# Designing a minibinder against a succinyl-transferase hexapeptide repeat

The target is the hexapeptide repeat of a succinyl-transferase from Hyphomicrobiales.

Target sequence: MKEAIRKLVRLAPVTILVRLSMWAIGAALRAASVLKTAALFPHAAELPYCHWSVTVKNAENIRLGQGVVIGPKCTLGATGGITLGDHVRLSEGVMIESAGLDFTRDPPYPHVHRPIFIEEGVWIGAHAVILAGVTVGARSIVGAGAVVSRSVPADTIVAGTGVNQWPRQEGRTHRGER

Starting binder sequence: MSDAERLKRVLVVLEDGSYYVAYLTRAGIMELFEELLGTGQSFVIRQISEDADPREAAEQTIRDLPSYFREQ

The predicted pose of the binder on its target:
């Protein structure tokens, strides 16, 4: 069955029809992206490119510059606010999450929301995570898969998915001072 | 000459905490970024001023962005 279908698709007229159909589906998805983006950001001065697969929470708390690109499968949790500067580019699968928990309190932890600022010209690599309260400085690059828990200065590249574990003080009576 | 063609003083801090300074154009920085990605290690590349002490800047970078570096 699968082999016969592959041979059929290779016939020139069938190939043309399949390519035309794929083009039409792509056009419809691009139109859906525009419509969803306009609905999410009705007051934006310039609509970003925002792929239809993007998930946005509290879109009213997002501020956008010009020329912003939000790639497929990104998640924008804007409860605490998200600002995307001019020409910011989010690659596929980026998560920007402005909500968190206050771990300085006992369980159950209170919710806390801290704004995230992605300054002008920043490029966020695929599947990177930006956590609450972080500012990524202008023209910086976040490598794919990085988890950004601390603000990044301007003109800086951070990269790496390596996990450096902090030593635990198990069996000791040391104070955990900050 | 455009800003992209100007040499920039960059500090490179590697996963093991070692560091060096290079003078690179924007294209050179991107080539270095791609080269370092190929090694599989974590790193930070940061523009620094001509007056910055590289040792102090590297130590500050490790303190401010500790998740990219092995325990010192």
């Amino acid at each position: 069955m699968k082999e016969a279908i592959r041979k059929l698709v290779r016939l020139a007229p069938v190939t043309i029809l399949v390519r035309l159909s794929m083009w039409a589906i792509g056009a419809a998805l691009r139109a859906a992206s525009v419509l969803k983006t306009a609905a999410l950001f009705p007051h934006a001065a310039e609509l970003p490119y925002c792929h239809w697969s993007v998930t946005v929470k509290n879109a009213e708390n997002i501020r956008l510059g010009q020329g912003v690109v939000i790639g497929p499968k990104c998640t924008l949790g804007a409860t605490g606010g998200i600002t995307l500067g001019d020409h910011v580019r989010l690659s596929e699968g980026v998560m920007i999450e402005s909500a968190g928990l206050d771990f300085t309190r006992d369980p159950p932890y209170p919710h806390v929301h801290r704004p995230i600022f992605i300054e002008e010209g920043v490029w966020i690599g695929a599947h990177a995570v930006i956590l609450a309260g972080v500012t990524v400085g202008a023209r910086s690059i976040v490598g794919a898969g990085a988890v950004v828990s601390r603000s990044v200065p301007a003109d800086t590249i951070v990269a790496g998915t390596g996990v450096n574990q902090w030593p635990r003080q198990e069996g000791r009576t040391h104070r955990g001072e900050r | 000459m455009s800003d992209a063609e100007r040499l920039k003083r960059v500090l490179v801090v590697l996963e093991d905490g070692s560091y060096y300074v290079a003078y690179l154009t924007r294209a050179g920085i991107m080539e270095l970024f791609e080269e370092l990605l190929g090694t599989g290690q974590s790193f930070v590349i940061r523009q620094i001023s001509e007056d910055a002490d590289p040792r102090e800047a590297a130590e500050q970078t490790i303190r401010d962005l500790p998740s990219y570096f092995r325990e010192q």

All structures and binding effects described here are predicted by computation, and none has been measured.

## The loops facing target Gly160 and Arg150

The first design carries Ser42Asp, and its predicted binding is weaker than that of the starting binder. Ser42, in a binder loop, only grazes the target stretch from Ala159 to Gly162. Aspartate packs against target Gly160 and hydrogen-bonds to Asn164 and the backbone of Thr161 and Gly162, while binder Tyr68 gains a bond to the backbone of target Val147. However, binder Arg46 leaves target Thr156, and binder Asp64 loses its backbone bond to target Arg150. The new bonds may not repay those losses and the cost of stripping water from a carboxylate. The starting binder remains the current lead.

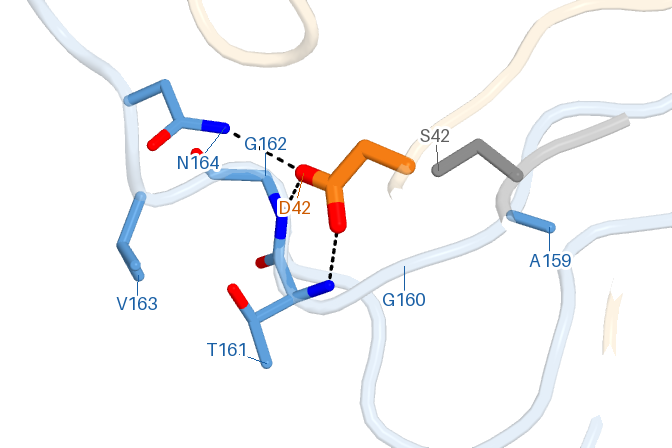
Ser42Asp beside target Ala159 to Asn164, with the old side chain in gray, the new one in orange and target residues in blue. In every panel, a dashed line is a polar contact in that particular model; some don't hold up in repeat predictions, and the text doesn't count them.

Ser67Glu/Tyr68Phe gives a predicted gain. Where serine hardly reached the target, Glu67 hydrogen-bonds to target Ser149 and to the backbone of both Ser149 and Arg150. It also packs against Arg150, whose positive charge suits an acid, and forms a main-chain bond with target Val163. Phe68 keeps the tyrosine's packing on target Val158 and Ala159 and adds Ala146, a nonpolar patch suited to a ring without a hydroxyl. Binder Asp64 loses its bond to target Arg150 here too, so that loss need not be decisive. The mutations cannot be credited separately, and both enter the current lead.

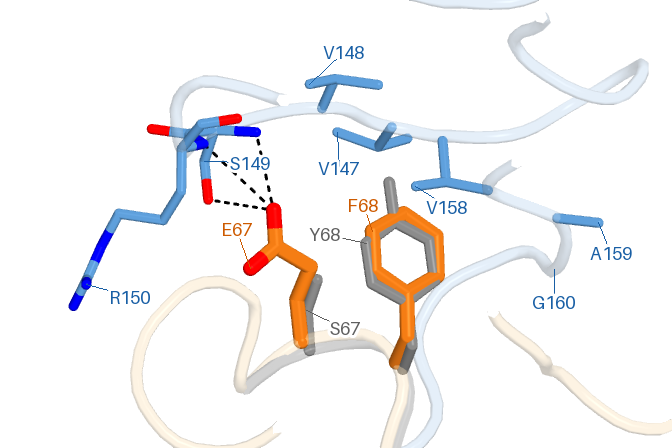
Ser67Glu/Tyr68Phe with target Val147 to Arg150 and Val158 to Gly160.

With Pro66Glu, predicted affinity decreases sharply. Binder Pro66 rests against target Arg150, so an acid might seem a natural replacement, but the design yields no reliable bound structure. Proline restricts the backbone and may hold the loop in the shape that presents Glu67 and Phe68. It stays.

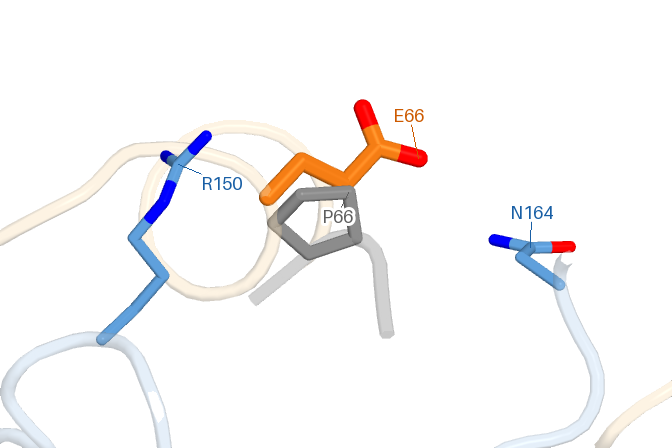
Pro66Glu overlaid near target Arg150 and Asn164.

## The strand pairing and its neighboring loops

Glu15Tyr/Phe43Leu is predicted to weaken binding greatly. In the current lead, Glu15 just brushes target Val163, while Phe43, in the binder's third strand, both packs on target Ala159 and pairs with its backbone. The new design cannot be placed with confidence. Losing the aromatic ring at this pairing is a plausible cause, but the tyrosine could also be responsible, and neither mutation is kept.

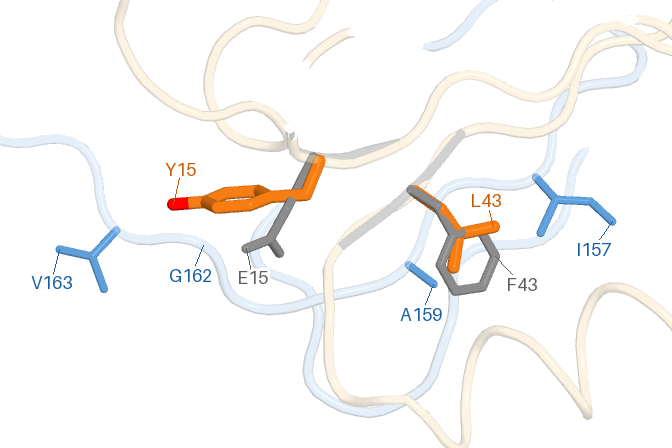
Glu15Tyr/Phe43Leu with target Ile157, Ala159, Gly162 and Val163.

For Glu67Arg/Phe69His the result is a large predicted loss, again without a trustworthy complex. Arginine replaces the carboxylate that bonded around target Ser149 and puts a positive charge beside target Arg150, which is probably unfavorable. Binder Phe69 had only a marginal contact with target Val163, though its replacement may contribute. The current lead stands.

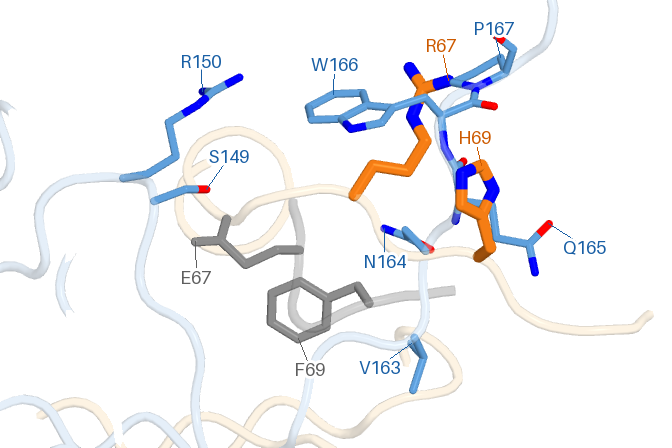
Glu67Arg/Phe69His overlaid near target Ser149, Arg150 and Val163 to Pro167.

Next comes Ile45Tyr, for which predicted binding is far weaker. Binder Ile45 pairs backbone to backbone with target Ile157 and packs against it. Its compact, branched side chain suits a strand, whereas tyrosine is longer, ends in a polar group and may simply not fit. No convincing binding mode emerges, and isoleucine stays.

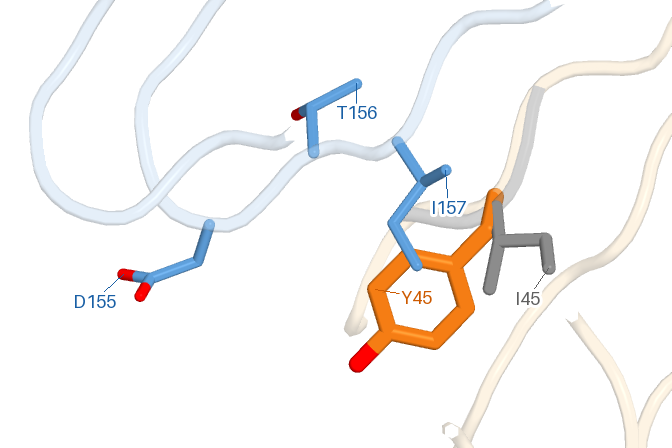
Ile45Tyr with target Asp155, Thr156 and Ile157.

Glu67Asp/Phe68Leu lowers predicted affinity steeply. Aspartate keeps the bonds to target Ser149 and the Val163 main chain, and now touches Trp166. Being one carbon shorter, though, it appears unable to reach the backbone of Ser149 and Arg150, and the packing on Arg150 goes too. Leu68 contacts target Val158 and Gly160 but gives up Ala146 and Ala159, while binder Gln47 stops packing on target Asp155. Keeping the charge and the hydrophobicity is apparently not enough without the right shapes, and the pair is dropped.

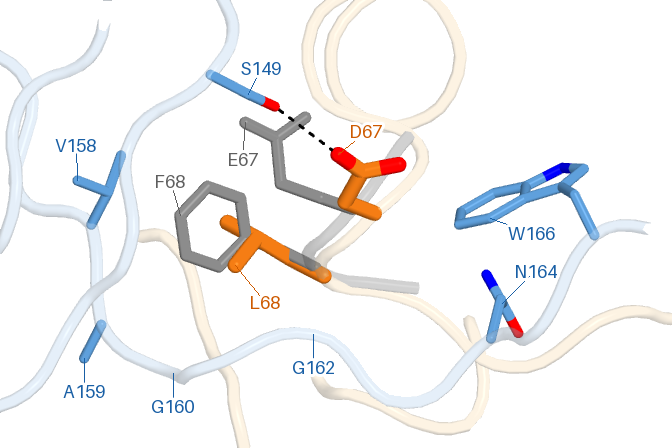
Glu67Asp/Phe68Leu with target Ser149, Val158 to Gly160 and Trp166.

## The binder's helix and sheet

Tyr23His leaves predicted binding essentially unchanged. This position lies in the binder's second strand, and neither ring makes a lasting contact with the target. The current lead keeps tyrosine.

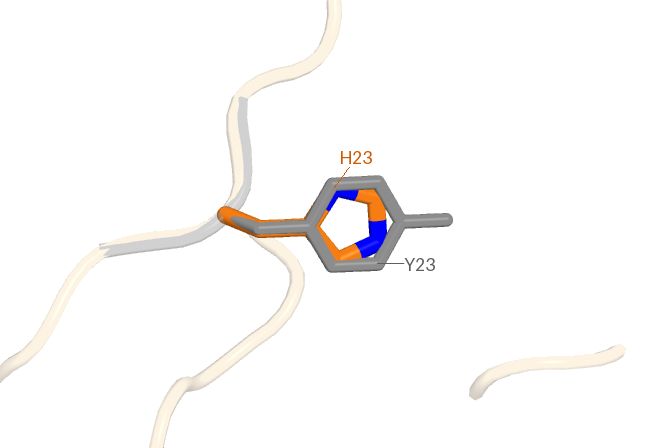
Tyr23His, with no target residue close enough to be drawn.

Leu37Glu is predicted to strengthen binding. In the binder's first helix, leucine lightly touches target Ala159, and glutamate is just as tenuously in contact with target Gly143 and Ala144. A polar residue may be more comfortable at a partly exposed rim, but the contacts do not explain the gain. Glu37 joins the current lead.

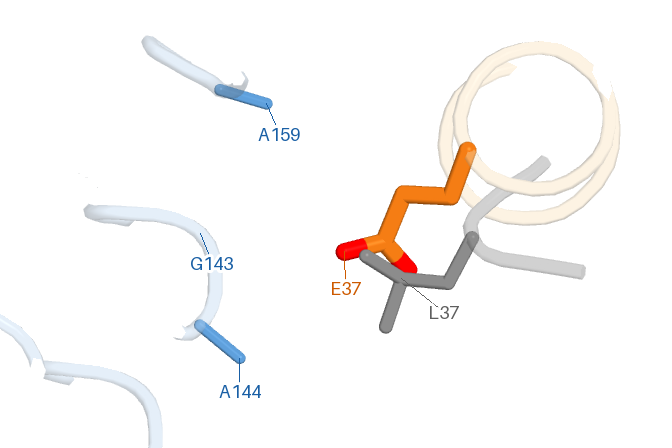
Leu37Glu with target Gly143, Ala144 and Ala159.

Combining Ile45Thr/Glu67Ala brings a heavy predicted loss. Threonine preserves the backbone pairing with target Ile157 but no longer packs on it. Alanine forfeits the glutamate's bonds around target Ser149 and Arg150, making only a backbone bond to Asn164. A new backbone bond from binder Arg63 to target Arg150 does not appear to compensate. Two sites are disturbed at once, so their shares are unknown, and the design is set aside.

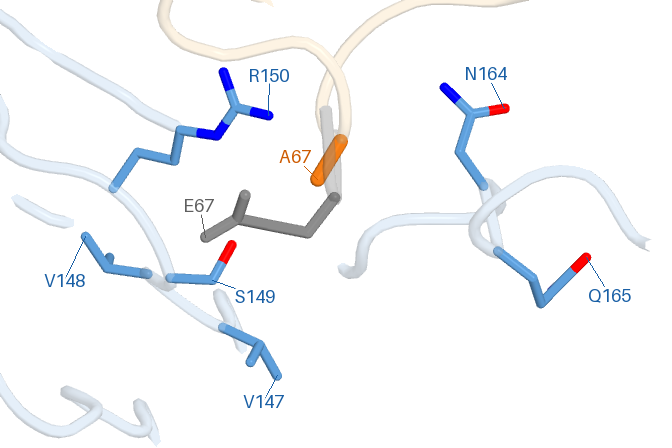
Glu67Ala with target Val147 to Arg150, Asn164 and Gln165.

With Val13Ile/Ala22Lys, predicted affinity increases. The positions belong to the binder's first and second strands, and neither engages the target steadily before or after. An effect on the binder's own fold is conceivable, although the contacts offer no explanation. Both mutations pass into the current lead.

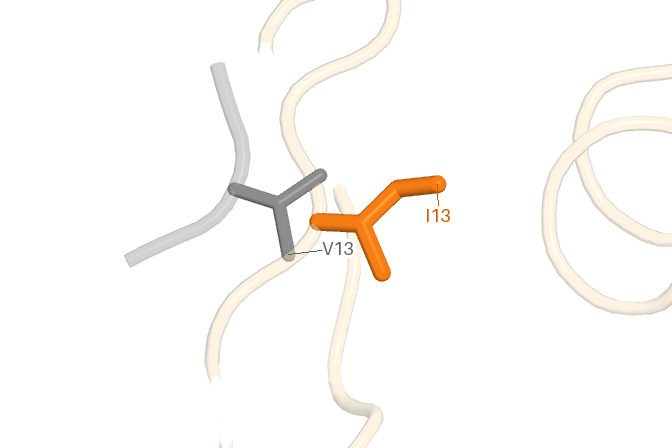
Val13Ile, with no target residue within drawing range.

## The loops and strand around target Arg150 and Ile157

Glu15Phe/Leu65Tyr makes predicted binding much weaker. Tyr65 retains the leucine's packing on target Arg150, adds packing on Ser151 and bonds to that residue's backbone. Binder Tyr19 gains contacts with target Gly176 and Glu177, and binder Asp64 bonds to Arg150 again. Phe15 merely exchanges a faint contact with target Val163 for one with Trp166. Against this, binder Pro66 comes off target Arg150, and Glu67 loses its bonds to the backbone of Ser149 and Arg150. The bulkier residue at 65 may displace the loop, though Phe15 cannot be excluded. Neither is retained.

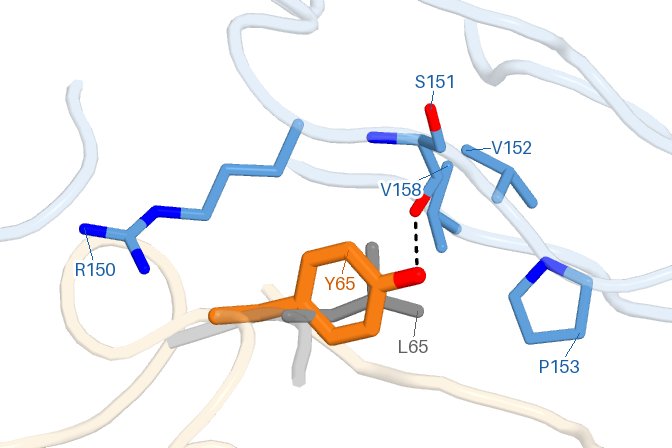
Leu65Tyr with target Arg150 to Pro153 and Val158.

Asp16Ser produces no clear predicted gain or loss. Neither side chain at this binder loop position holds a contact with the target, so the charge seems to matter little. Aspartate remains.

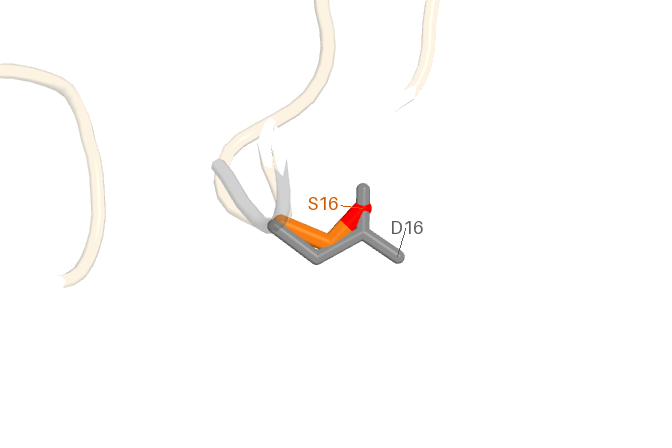
Asp16Ser, with no target residue near enough to appear.

After Ile45Val, predicted affinity is about the same. Valine is a carbon smaller but still branched and nonpolar, and it preserves both the backbone pairing and the packing with target Ile157. With no advantage to it, the current lead keeps isoleucine.

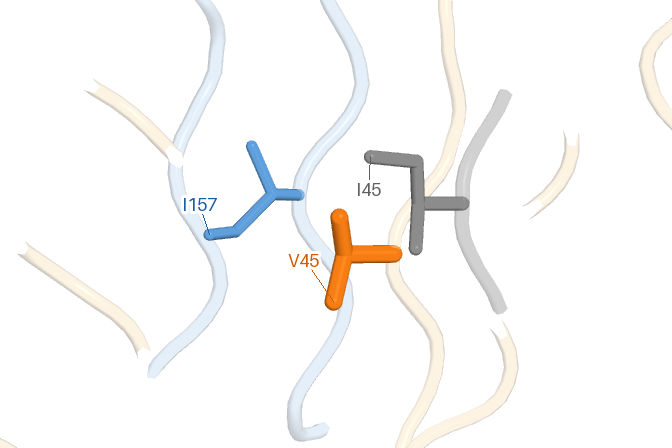
Ile45Val with target Ile157.

Ser18Asp/Ile45Ser comes out as a predicted loss. Binder position 18, in the second strand, has no persistent target contact either way. Ser45, like threonine earlier, pairs with the backbone of target Ile157 without packing on it, although binder Phe43 now reaches that residue. The missing nonpolar contact at 45 is the likelier cause, but Asp18 is not tested alone. The pair is discarded.

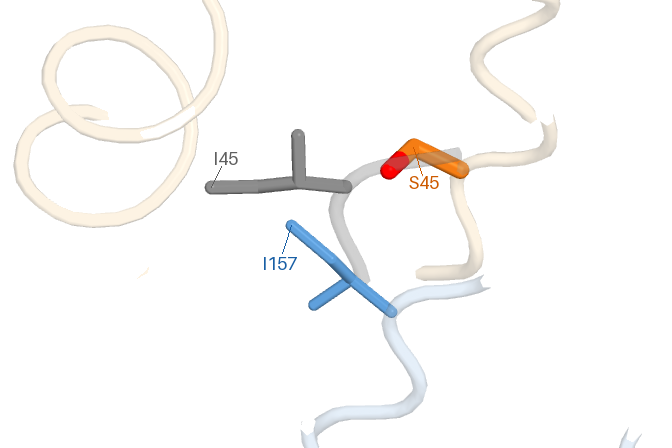
Ile45Ser with target Ile157.

Gly40Gln has no appreciable effect on predicted binding. This binder loop position accepts a side chain but forms no stable target contact with either residue, and glycine is kept.

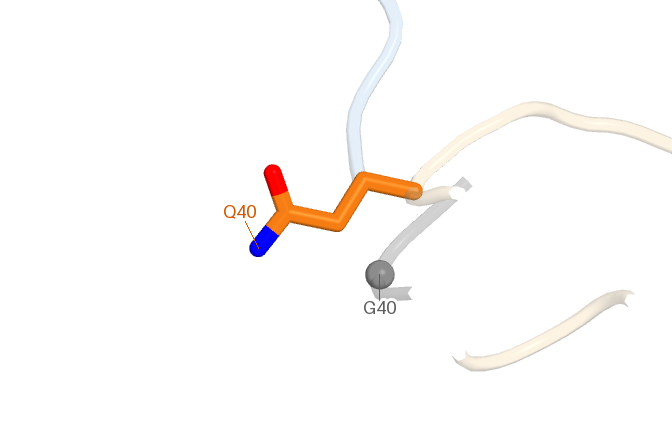
Gly40Gln, with no target residue close enough to show.

## The interface as a whole

The best design is the one that adds Val13Ile/Ala22Lys to Ser67Glu/Tyr68Phe and Leu37Glu. Its predicted binding is far stronger than that of the starting binder, and its interface is modelled with confidence.

Final binder sequence: MSDAERLKRVLVILEDGSYYVKYLTRAGIMELFEELEGTGQSFVIRQISEDADPREAAEQTIRDLPEFFREQ

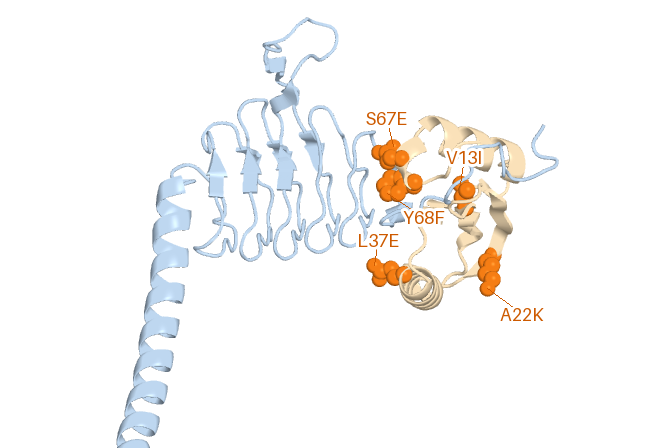
The final complex, with the target in pale blue, the binder in pale orange and the side chains that differ from the start as orange spheres.

The predictions favor a binder that lays a strand along the target, pairing the backbones of Phe43, Ile45 and Gln47 with target Ala159, Ile157 and Asp155. Between these, binder Val44 and Arg46 pack on target Val158 and Thr156. Position 45 does best with a compact nonpolar side chain, isoleucine or valine, and position 43 is safest left as phenylalanine. From the helix, binder Met30 and Phe33 cover target Ile141, with Phe33 also reaching Gly143 and Ile157.

In the loop, the models favor Leu65 and Pro66 against target Arg150, a glutamate at 67 long enough to bond to the backbone of target Ser149 and Arg150, and Phe68 on target Ala146, Val158 and Ala159. Glu37, Ile13 and Lys22 are worth keeping, though no direct contact accounts for them.

The predictions argue against aspartate at 42, a bulky or polar residue at 45, glutamate in place of Pro66 and, on the evidence of paired mutations, shortening Glu67 or reversing its charge. Extra contacts seem a poor bargain when they disturb the ones that already hold the strand and loop in place.